Reading the interface between a nanobody and Immunity protein 8

The target is Immunity protein 8 from Bacteroidota, or possibly one domain of it: MEDFELWLEFENVDYSGSDVENEFCNIQVDLPDGRHYGINVWTYKFLNSAILQDEKSGNNLNGLYLPSPDLFVRELTRDCIEKVIADILRHGDIENVLNPSVIL

The starting binder is a 124-residue nanobody: EVQLLESGGGEVQPGGSLRLSCAASGFTFRYYVMSWYRQAPGKQREWVSIIGAKGATHYAESVKGRFTISRDNAKNTLYLQMSSLRAEDTAVYYCARVKEWNLQPEDESGIDYWGQGTLVTVKP

A model of the two together, with the target as the first chain:
Amino acid sequence: MEDFELWLEFENVDYSGSDVENEFCNIQVDLPDGRHYGINVWTYKFLNSAILQDEKSGNNLNGLYLPSPDLFVRELTRDCIEKVIADILRHGDIENVLNPSVIL
Amino acid sequence: EVQLLESGGGEVQPGGSLRLSCAASGFTFRYYVMSWYRQAPGKQREWVSIIGAKGATHYAESVKGRFTISRDNAKNTLYLQMSSLRAEDTAVYYCARVKEWNLQPEDESGIDYWGQGTLVTVKP
Repeated sequence: MEDFELWLEFENVDYSGSDVENEFCNIQVDLPDGRHYGINVWTYKFLNSAILQDEKSGNNLNGLYLPSPDLFVRELTRDCIEKVIADILRHGDIENVLNPSVIL
Repeated sequence: EVQLLESGGGEVQPGGSLRLSCAASGFTFRYYVMSWYRQAPGKQREWVSIIGAKGATHYAESVKGRFTISRDNAKNTLYLQMSSLRAEDTAVYYCARVKEWNLQPEDESGIDYWGQGTLVTVKP
């Protein structure tokens, strides 16, 4: 078992009726050494929904672009997120693998 | 384009209540994590509360049990219900859109847009 703790937003709200393959949420990862990460997560299918919403609303130059989330996954389930975070940590620190907002 | 407009500040007696509002425009509000910060005169801006895109909430210890953050995605509006107000709650309150929720709340680098602020004064 990878040594981290996950807080998943969808476990802390009413998630009934959600399509786990077409959703977005926020997650938090806590490492044993005290590092804490808040991660914006979208599914692959949700990207299309977000683009269509921007086109409809006119935001981001009518959907010409959008600011990306930190992480894309196939589905928003605990099993999927646990596997994804574990794999990311095997390849390096979260900030070195994900698309960080270091251009602040 | 992206705008965050706070309202609802004012003067209040100790123990009183106020409800702050933040009207959001120029982005799809329901997709974003939103937060409240405050800055008392001569002090650093501090985090007050945060609400996830799906409605999960977190609070600074100093306001827990007295303040309630909420959102109305149909009205693109963020709220902060403040009760049991104390003199130390006197501050300019800022609405903020969160880009990165991967840092400690006091680390403002995760904020990409700020409102202009609304002043809350709790009388001595």

The site mixes aromatic and polar residues. The binder's CDR1 loop lies against target Phe24, Phe46, Ala50 and Gln53, CDR2 covers the region around target Trp7 and Glu9, and CDR3 meets the strand carrying target Gly38. Numbering is sequential along each chain rather than by an antibody scheme.

All structures and effects here are a structural model's predictions, plausible but untested by experiment. Each mutant is built on and compared with the template, the best design so far. Edits are always in the binder.

1. What happens when Gly52Asp and Gly55Lys put charges into CDR2? Result: The pair is predicted to be strongly deleterious. Both glycines only brush target Glu9, and the mutant has no reliable binding pose. Asp52 might repel that glutamate, but the two effects cannot be separated.

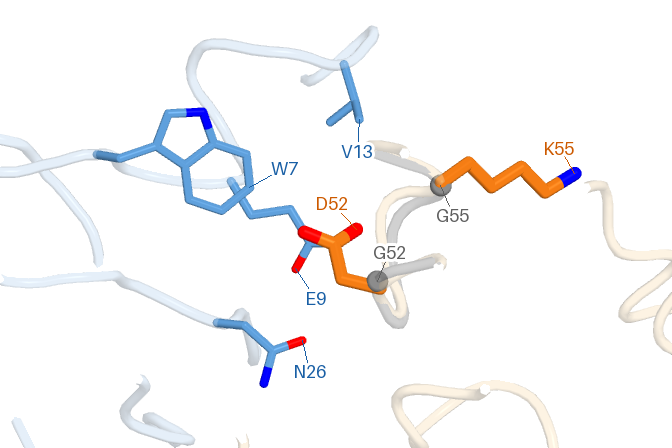
Gly52Asp and Gly55Lys on the template's pose, with old side chains gray, new ones orange, and target Trp7, Glu9, Val13 and Asn26 blue. In every panel, a dashed line is a polar contact in that particular model; the discussion ignores those that don't recur across predictions.

2. How do the smaller rings of Tyr31His in CDR1 and Trp101Tyr in CDR3 fare? Result: They are predicted to be deleterious. Binder Tyr31 rests against target Phe24 and Phe46, and binder Trp101 against target Trp7 and Asn26. Smaller rings may cover these patches less well, although the mutant's placement is uncertain.

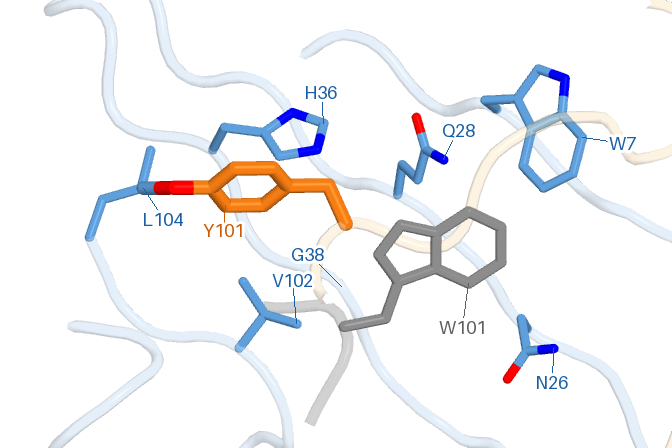
Trp101Tyr with target Trp7, Asn26, His36 and Gly38.

3. What if Gly52Phe and Lys54Ile make CDR2 more hydrophobic? Result: This is predicted to be beneficial, and both edits enter the template. Phe52 reaches target Trp7, Glu9 and Asn26, where glycine offered almost nothing. Ile54 gives up lysine's salt bridge to target Glu23, keeps the backbone hydrogen bond to Glu9, and adds contacts with Phe10, Tyr15 and Cys25. Extra buried surface plausibly outweighs the lost charge pair.

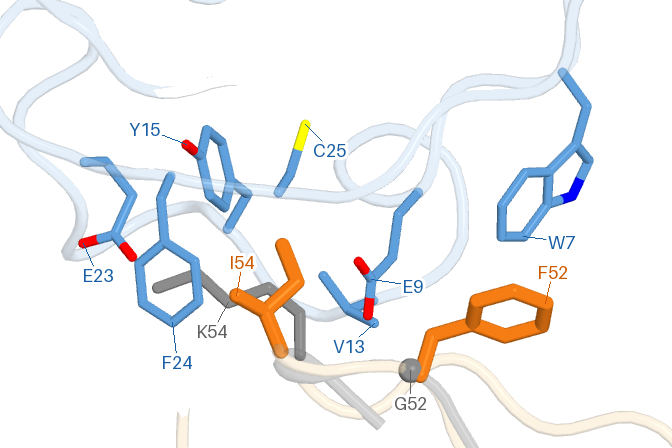
Gly52Phe and Lys54Ile with target Trp7, Glu9, Glu23 and Phe24.

4. How does CDR3 respond to Trp101Ser and Asn102Gln? Result: The prediction is strongly deleterious. In this template, Trp101 merely grazes target Gln28 and Gly38, while Asn102 leans on target His36. No dependable pose emerges, and these modest contacts do not explain so large a loss.

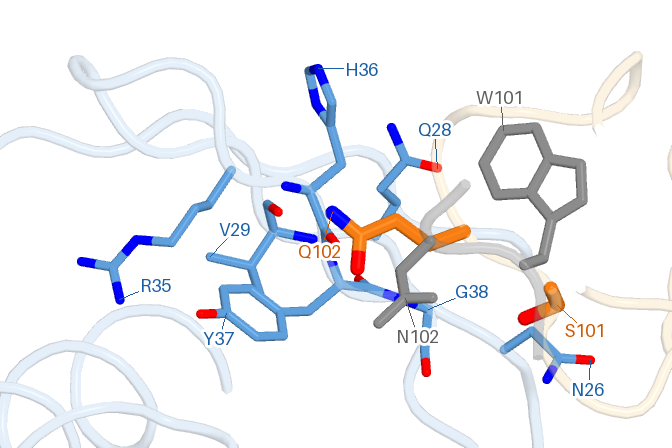
Trp101Ser and Asn102Gln on the template's pose, with target Gln28, His36 and Gly38.

5. What follows from Phe52Ile with Asn102Asp? Result: This mutant is predicted to be strongly deleterious. It cannot be placed with confidence. Branched isoleucine may be a poor substitute for a flat ring against target Trp7, but the new negative charge near target His36 could also matter.

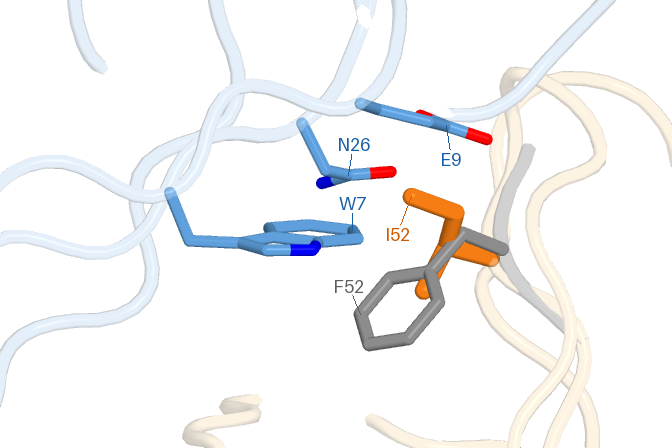
Phe52Ile on the template's pose, with target Trp7, Glu9 and Asn26.

6. What do the uncharged polar edits Gly55Gln and Asn102Ser do? Result: They are predicted to be neutral, so the template stays. Binder position 55 bonds to target Glu9 through its backbone, which glutamine can do as well as glycine. Ser102 exchanges asparagine's packing against target His36 for a glancing contact with Gln28.

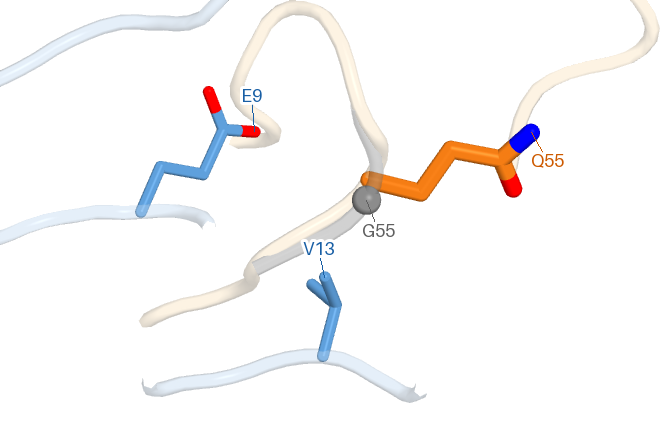
Gly55Gln with target Glu9 and Val13.

7. What if Arg30Trp and Lys99Thr remove two positive charges? Result: A strongly deleterious effect is predicted. Binder Arg30 hydrogen-bonds to target Gln53, whereas binder Lys99 only skims the target's C-terminal end. Losing that bond or accommodating tryptophan may be costly, but there is no trustworthy pose to check.

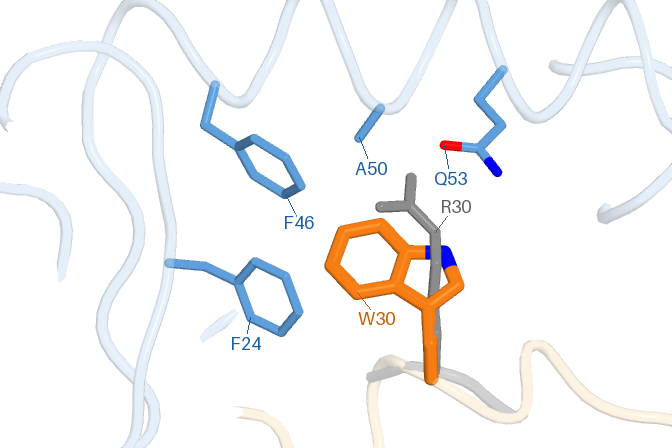
Arg30Trp on the template's pose, with target Phe46, Ala50 and Gln53.

8. How does CDR2 take the extra bulk of Ala56Val and His58Tyr? Result: The change is predicted to be deleterious. Val56 adds target Asn12 and Val13 to alanine's contacts but loses the backbone hydrogen bond to Glu9. Tyr58 hydrogen-bonds to target Trp7, which histidine hardly reached. More contacts need not mean a better fit.

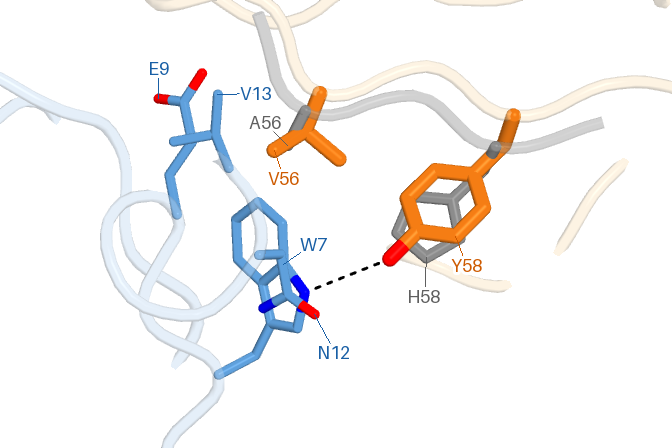
Ala56Val and His58Tyr with target Trp7, Glu9, Asn12 and Val13.

9. What comes of combining Tyr31Arg and Ala53Leu? Result: The combination is predicted to be beneficial and becomes the template. Arg31 leaves target Phe24 and Phe46 but stays against Trp42, forming a salt bridge with Asp54 and hydrogen bonds to Gln53 and the Ala50 backbone. Leu53 loses a backbone bond to target Asn26 while extending its packing from Phe24 to Cys25, Asn26 and Asn40. Either edit could supply the gain.

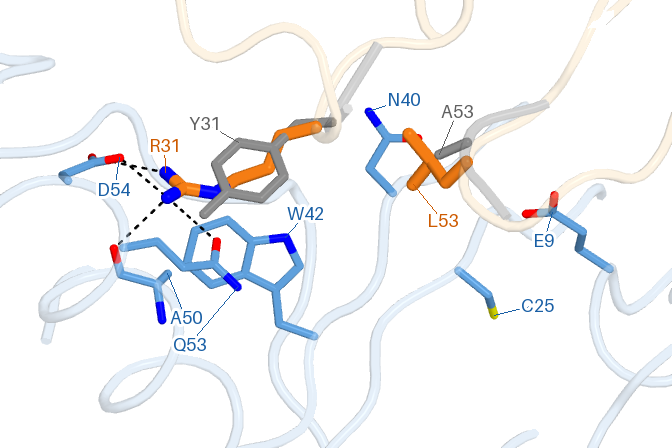
Tyr31Arg and Ala53Leu with target Cys25, Asn40, Trp42, Gln53 and Asp54.

10. What about Arg31Phe together with His58Lys? Result: These edits are predicted to be beneficial, and both are carried forward. Phe31 trades arginine's polar bonds for target Phe24, Trp42 and Phe46, an aromatic cluster that should suit a nonpolar ring. Binder Arg30 takes over the salt bridge to target Asp54, perhaps offsetting the trade. Lys58 lies against target Trp7, as histidine did.

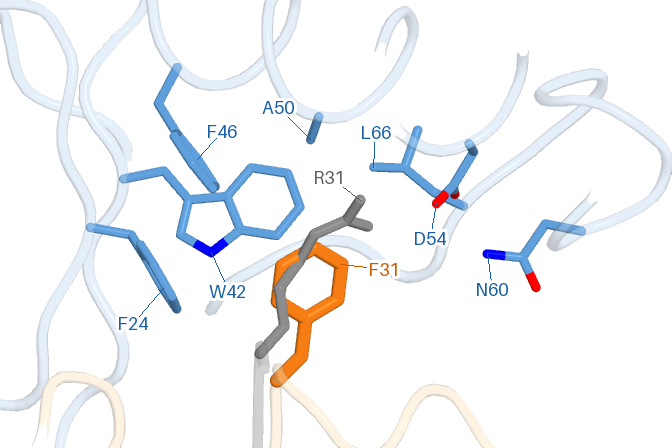
Arg31Phe with target Phe24, Trp42, Phe46 and Asp54.

11. How do Lys58Trp and Gln104Thr compare with the template? Result: The predicted effect is neutral, and neither is kept. Trp58 retains contact with target Trp7 and adds Gln28, while Thr104 still touches target His36 but lacks glutamine's hydrogen bond. Both positions may be tolerant, or their effects may cancel.

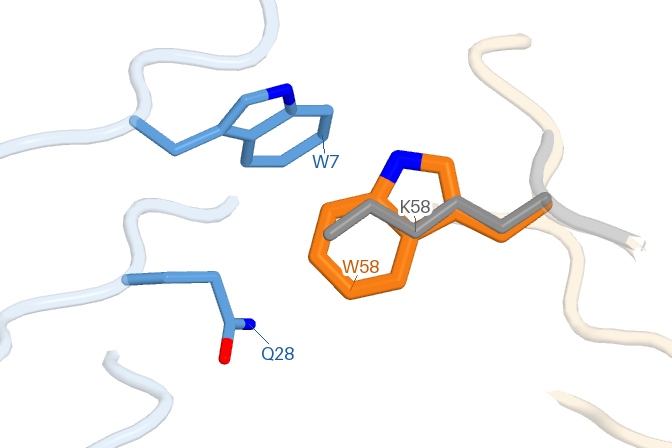
Lys58Trp with target Trp7 and Gln28.

12. What do the hydrophobic edits Ala56Trp and Glu100Leu bring? Result: They are predicted to be strongly deleterious. Trp56 loses alanine's backbone bond to target Glu9, and Leu100 turns a marginal contact into no stable one. The binder shifts, breaking the salt bridge between its Arg30 and target Asp54, possibly to make room for tryptophan.

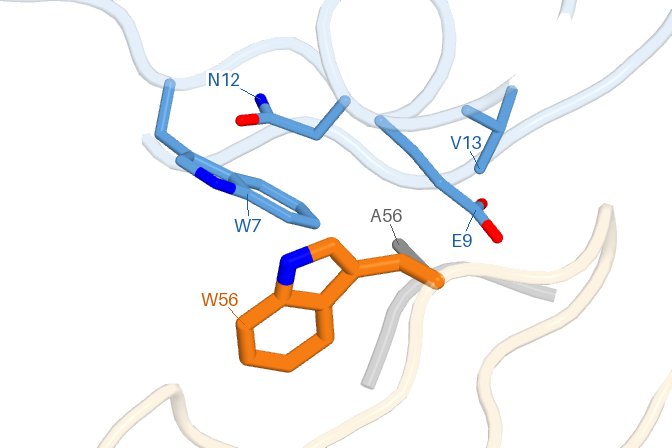
Ala56Trp with target Trp7, Glu9 and Asn12.

13. What if Phe52Asn and Ala56Gly trim CDR2? Result: The trimming is predicted to be strongly deleterious. Both original residues sit against target Trp7 and Glu9, so the edits probably strip packing from a shared patch. The mutant's own pose is too uncertain to interpret.

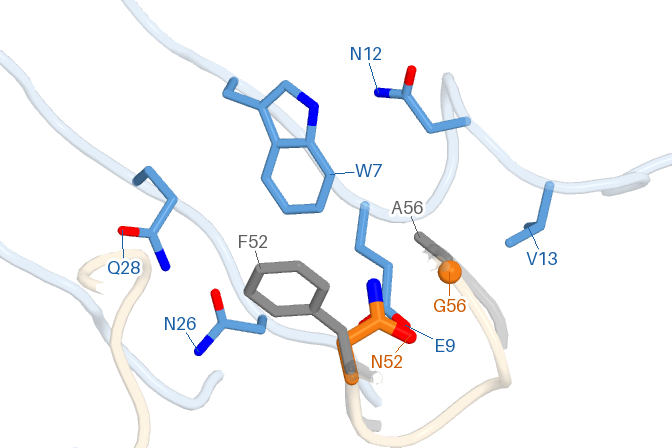
Phe52Asn and Ala56Gly on the template's pose, with target Trp7, Glu9 and Asn26.

14. How does Ala56Leu fare alongside Trp101Lys? Result: The model predicts a strongly deleterious effect. Leu56 keeps the bond to target Glu9 and adds Asn12 and Val13. Binder Trp101 now lies against target Glu95 and Asn99, of which lysine retains only Asn99, and binder Gln104 stops packing against target His36. A loosened CDR3 could be responsible, as could crowding at position 56.

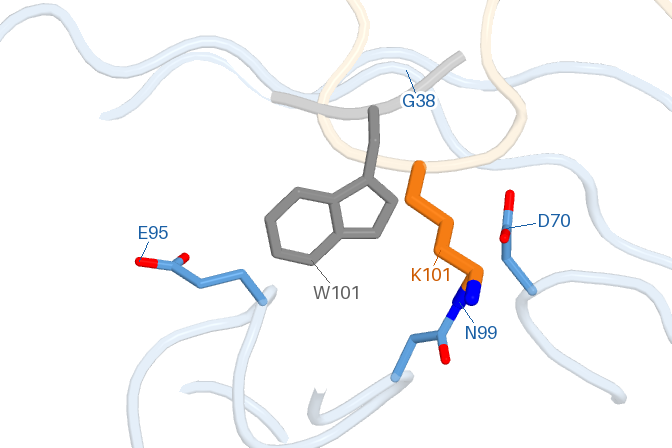
Trp101Lys with target Asp70, Glu95 and Asn99.

15. What happens when Ile54Arg and Ala56Ser make CDR2 more polar? Result: The mutant is predicted to be strongly deleterious. Arg54 gains a salt bridge to target Glu23 and a hydrogen bond to the Phe24 backbone, but loses Phe10. Ser56 preserves alanine's contacts. The contacts alone do not explain the drop, which may reflect the cost of pulling polar groups out of water.

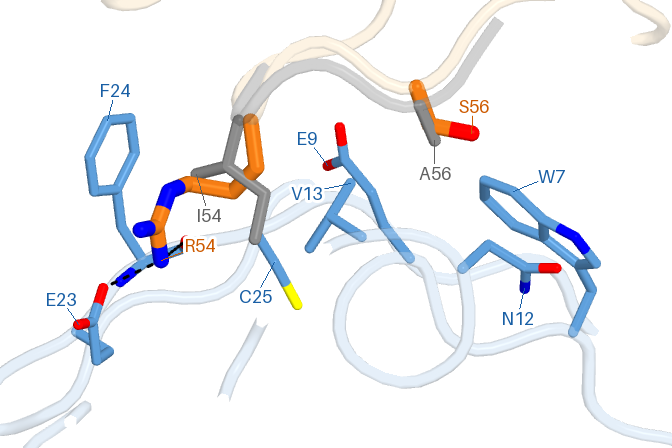
Ile54Arg and Ala56Ser with target Trp7, Glu9, Glu23 and Phe24.

16. What if Phe31Ile and Ile54Tyr exchange aromatic and branched side chains? Result: The exchange is predicted to be strongly deleterious. Ile31 holds only Trp42 of the target's aromatic cluster. Tyr54 reaches target Glu23 but loses Phe10, Phe24 and Cys25. Shape appears to matter as well as hydrophobicity.

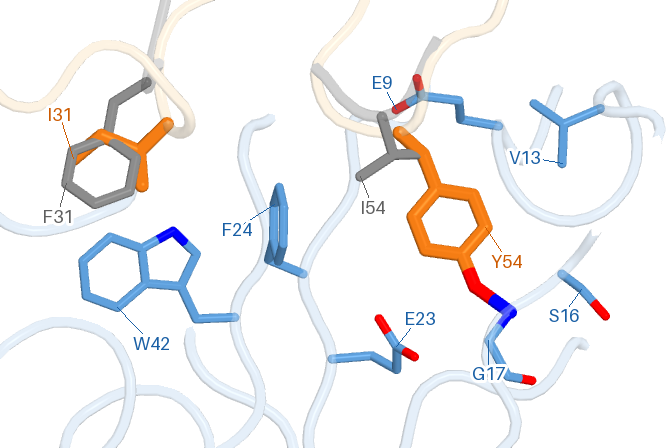
Phe31Ile and Ile54Tyr with target Glu9, Glu23, Phe24 and Trp42.

The best design overall is mutant 10, which ranks far above the start and has a confidently predicted interface. It carries Tyr31Phe, Gly52Phe, Ala53Leu, Lys54Ile and His58Lys.

Its sequence is: EVQLLESGGGEVQPGGSLRLSCAASGFTFRFYVMSWYRQAPGKQREWVSIIFLIGATKYAESVKGRFTISRDNAKNTLYLQMSSLRAEDTAVYYCARVKEWNLQPEDESGIDYWGQGTLVTVKP

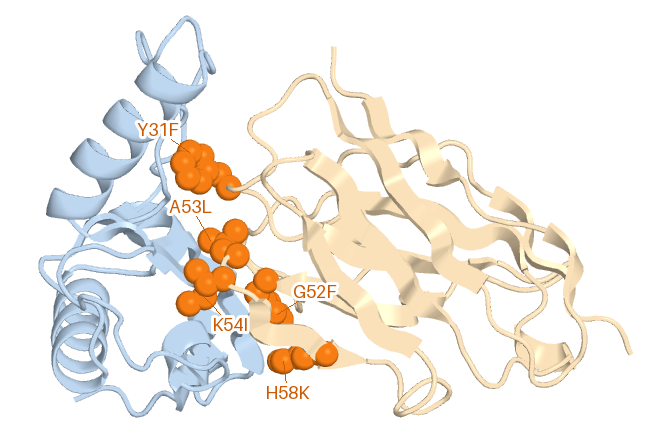
The final complex, with the target pale blue, the binder pale orange and side chains that differ from the start as orange spheres.

Because the edits come in pairs, what this target wants at any single position is an inference. The predictions favor a hydrophobic CDR2 whose backbone, from positions 53 to 56, hydrogen-bonds to target Glu9. That means an aromatic ring at binder position 52 against target Trp7, aliphatic Leu53 and Ile54 against target Phe24 and Cys25, and alanine at 56. In CDR1 they favor Phe31 in the target's aromatic cluster, with Arg30 pairing with target Asp54. In CDR3 they favor keeping Trp101, although its modelled partners vary.

Binder position 58 seems more permissive, accepting lysine or tryptophan. The predictions argue against replacing the ring at 52, putting arginine or tyrosine at 54, or altering Ala56, where every mutant tried ranks lower, whether its side chain is larger, smaller or more polar.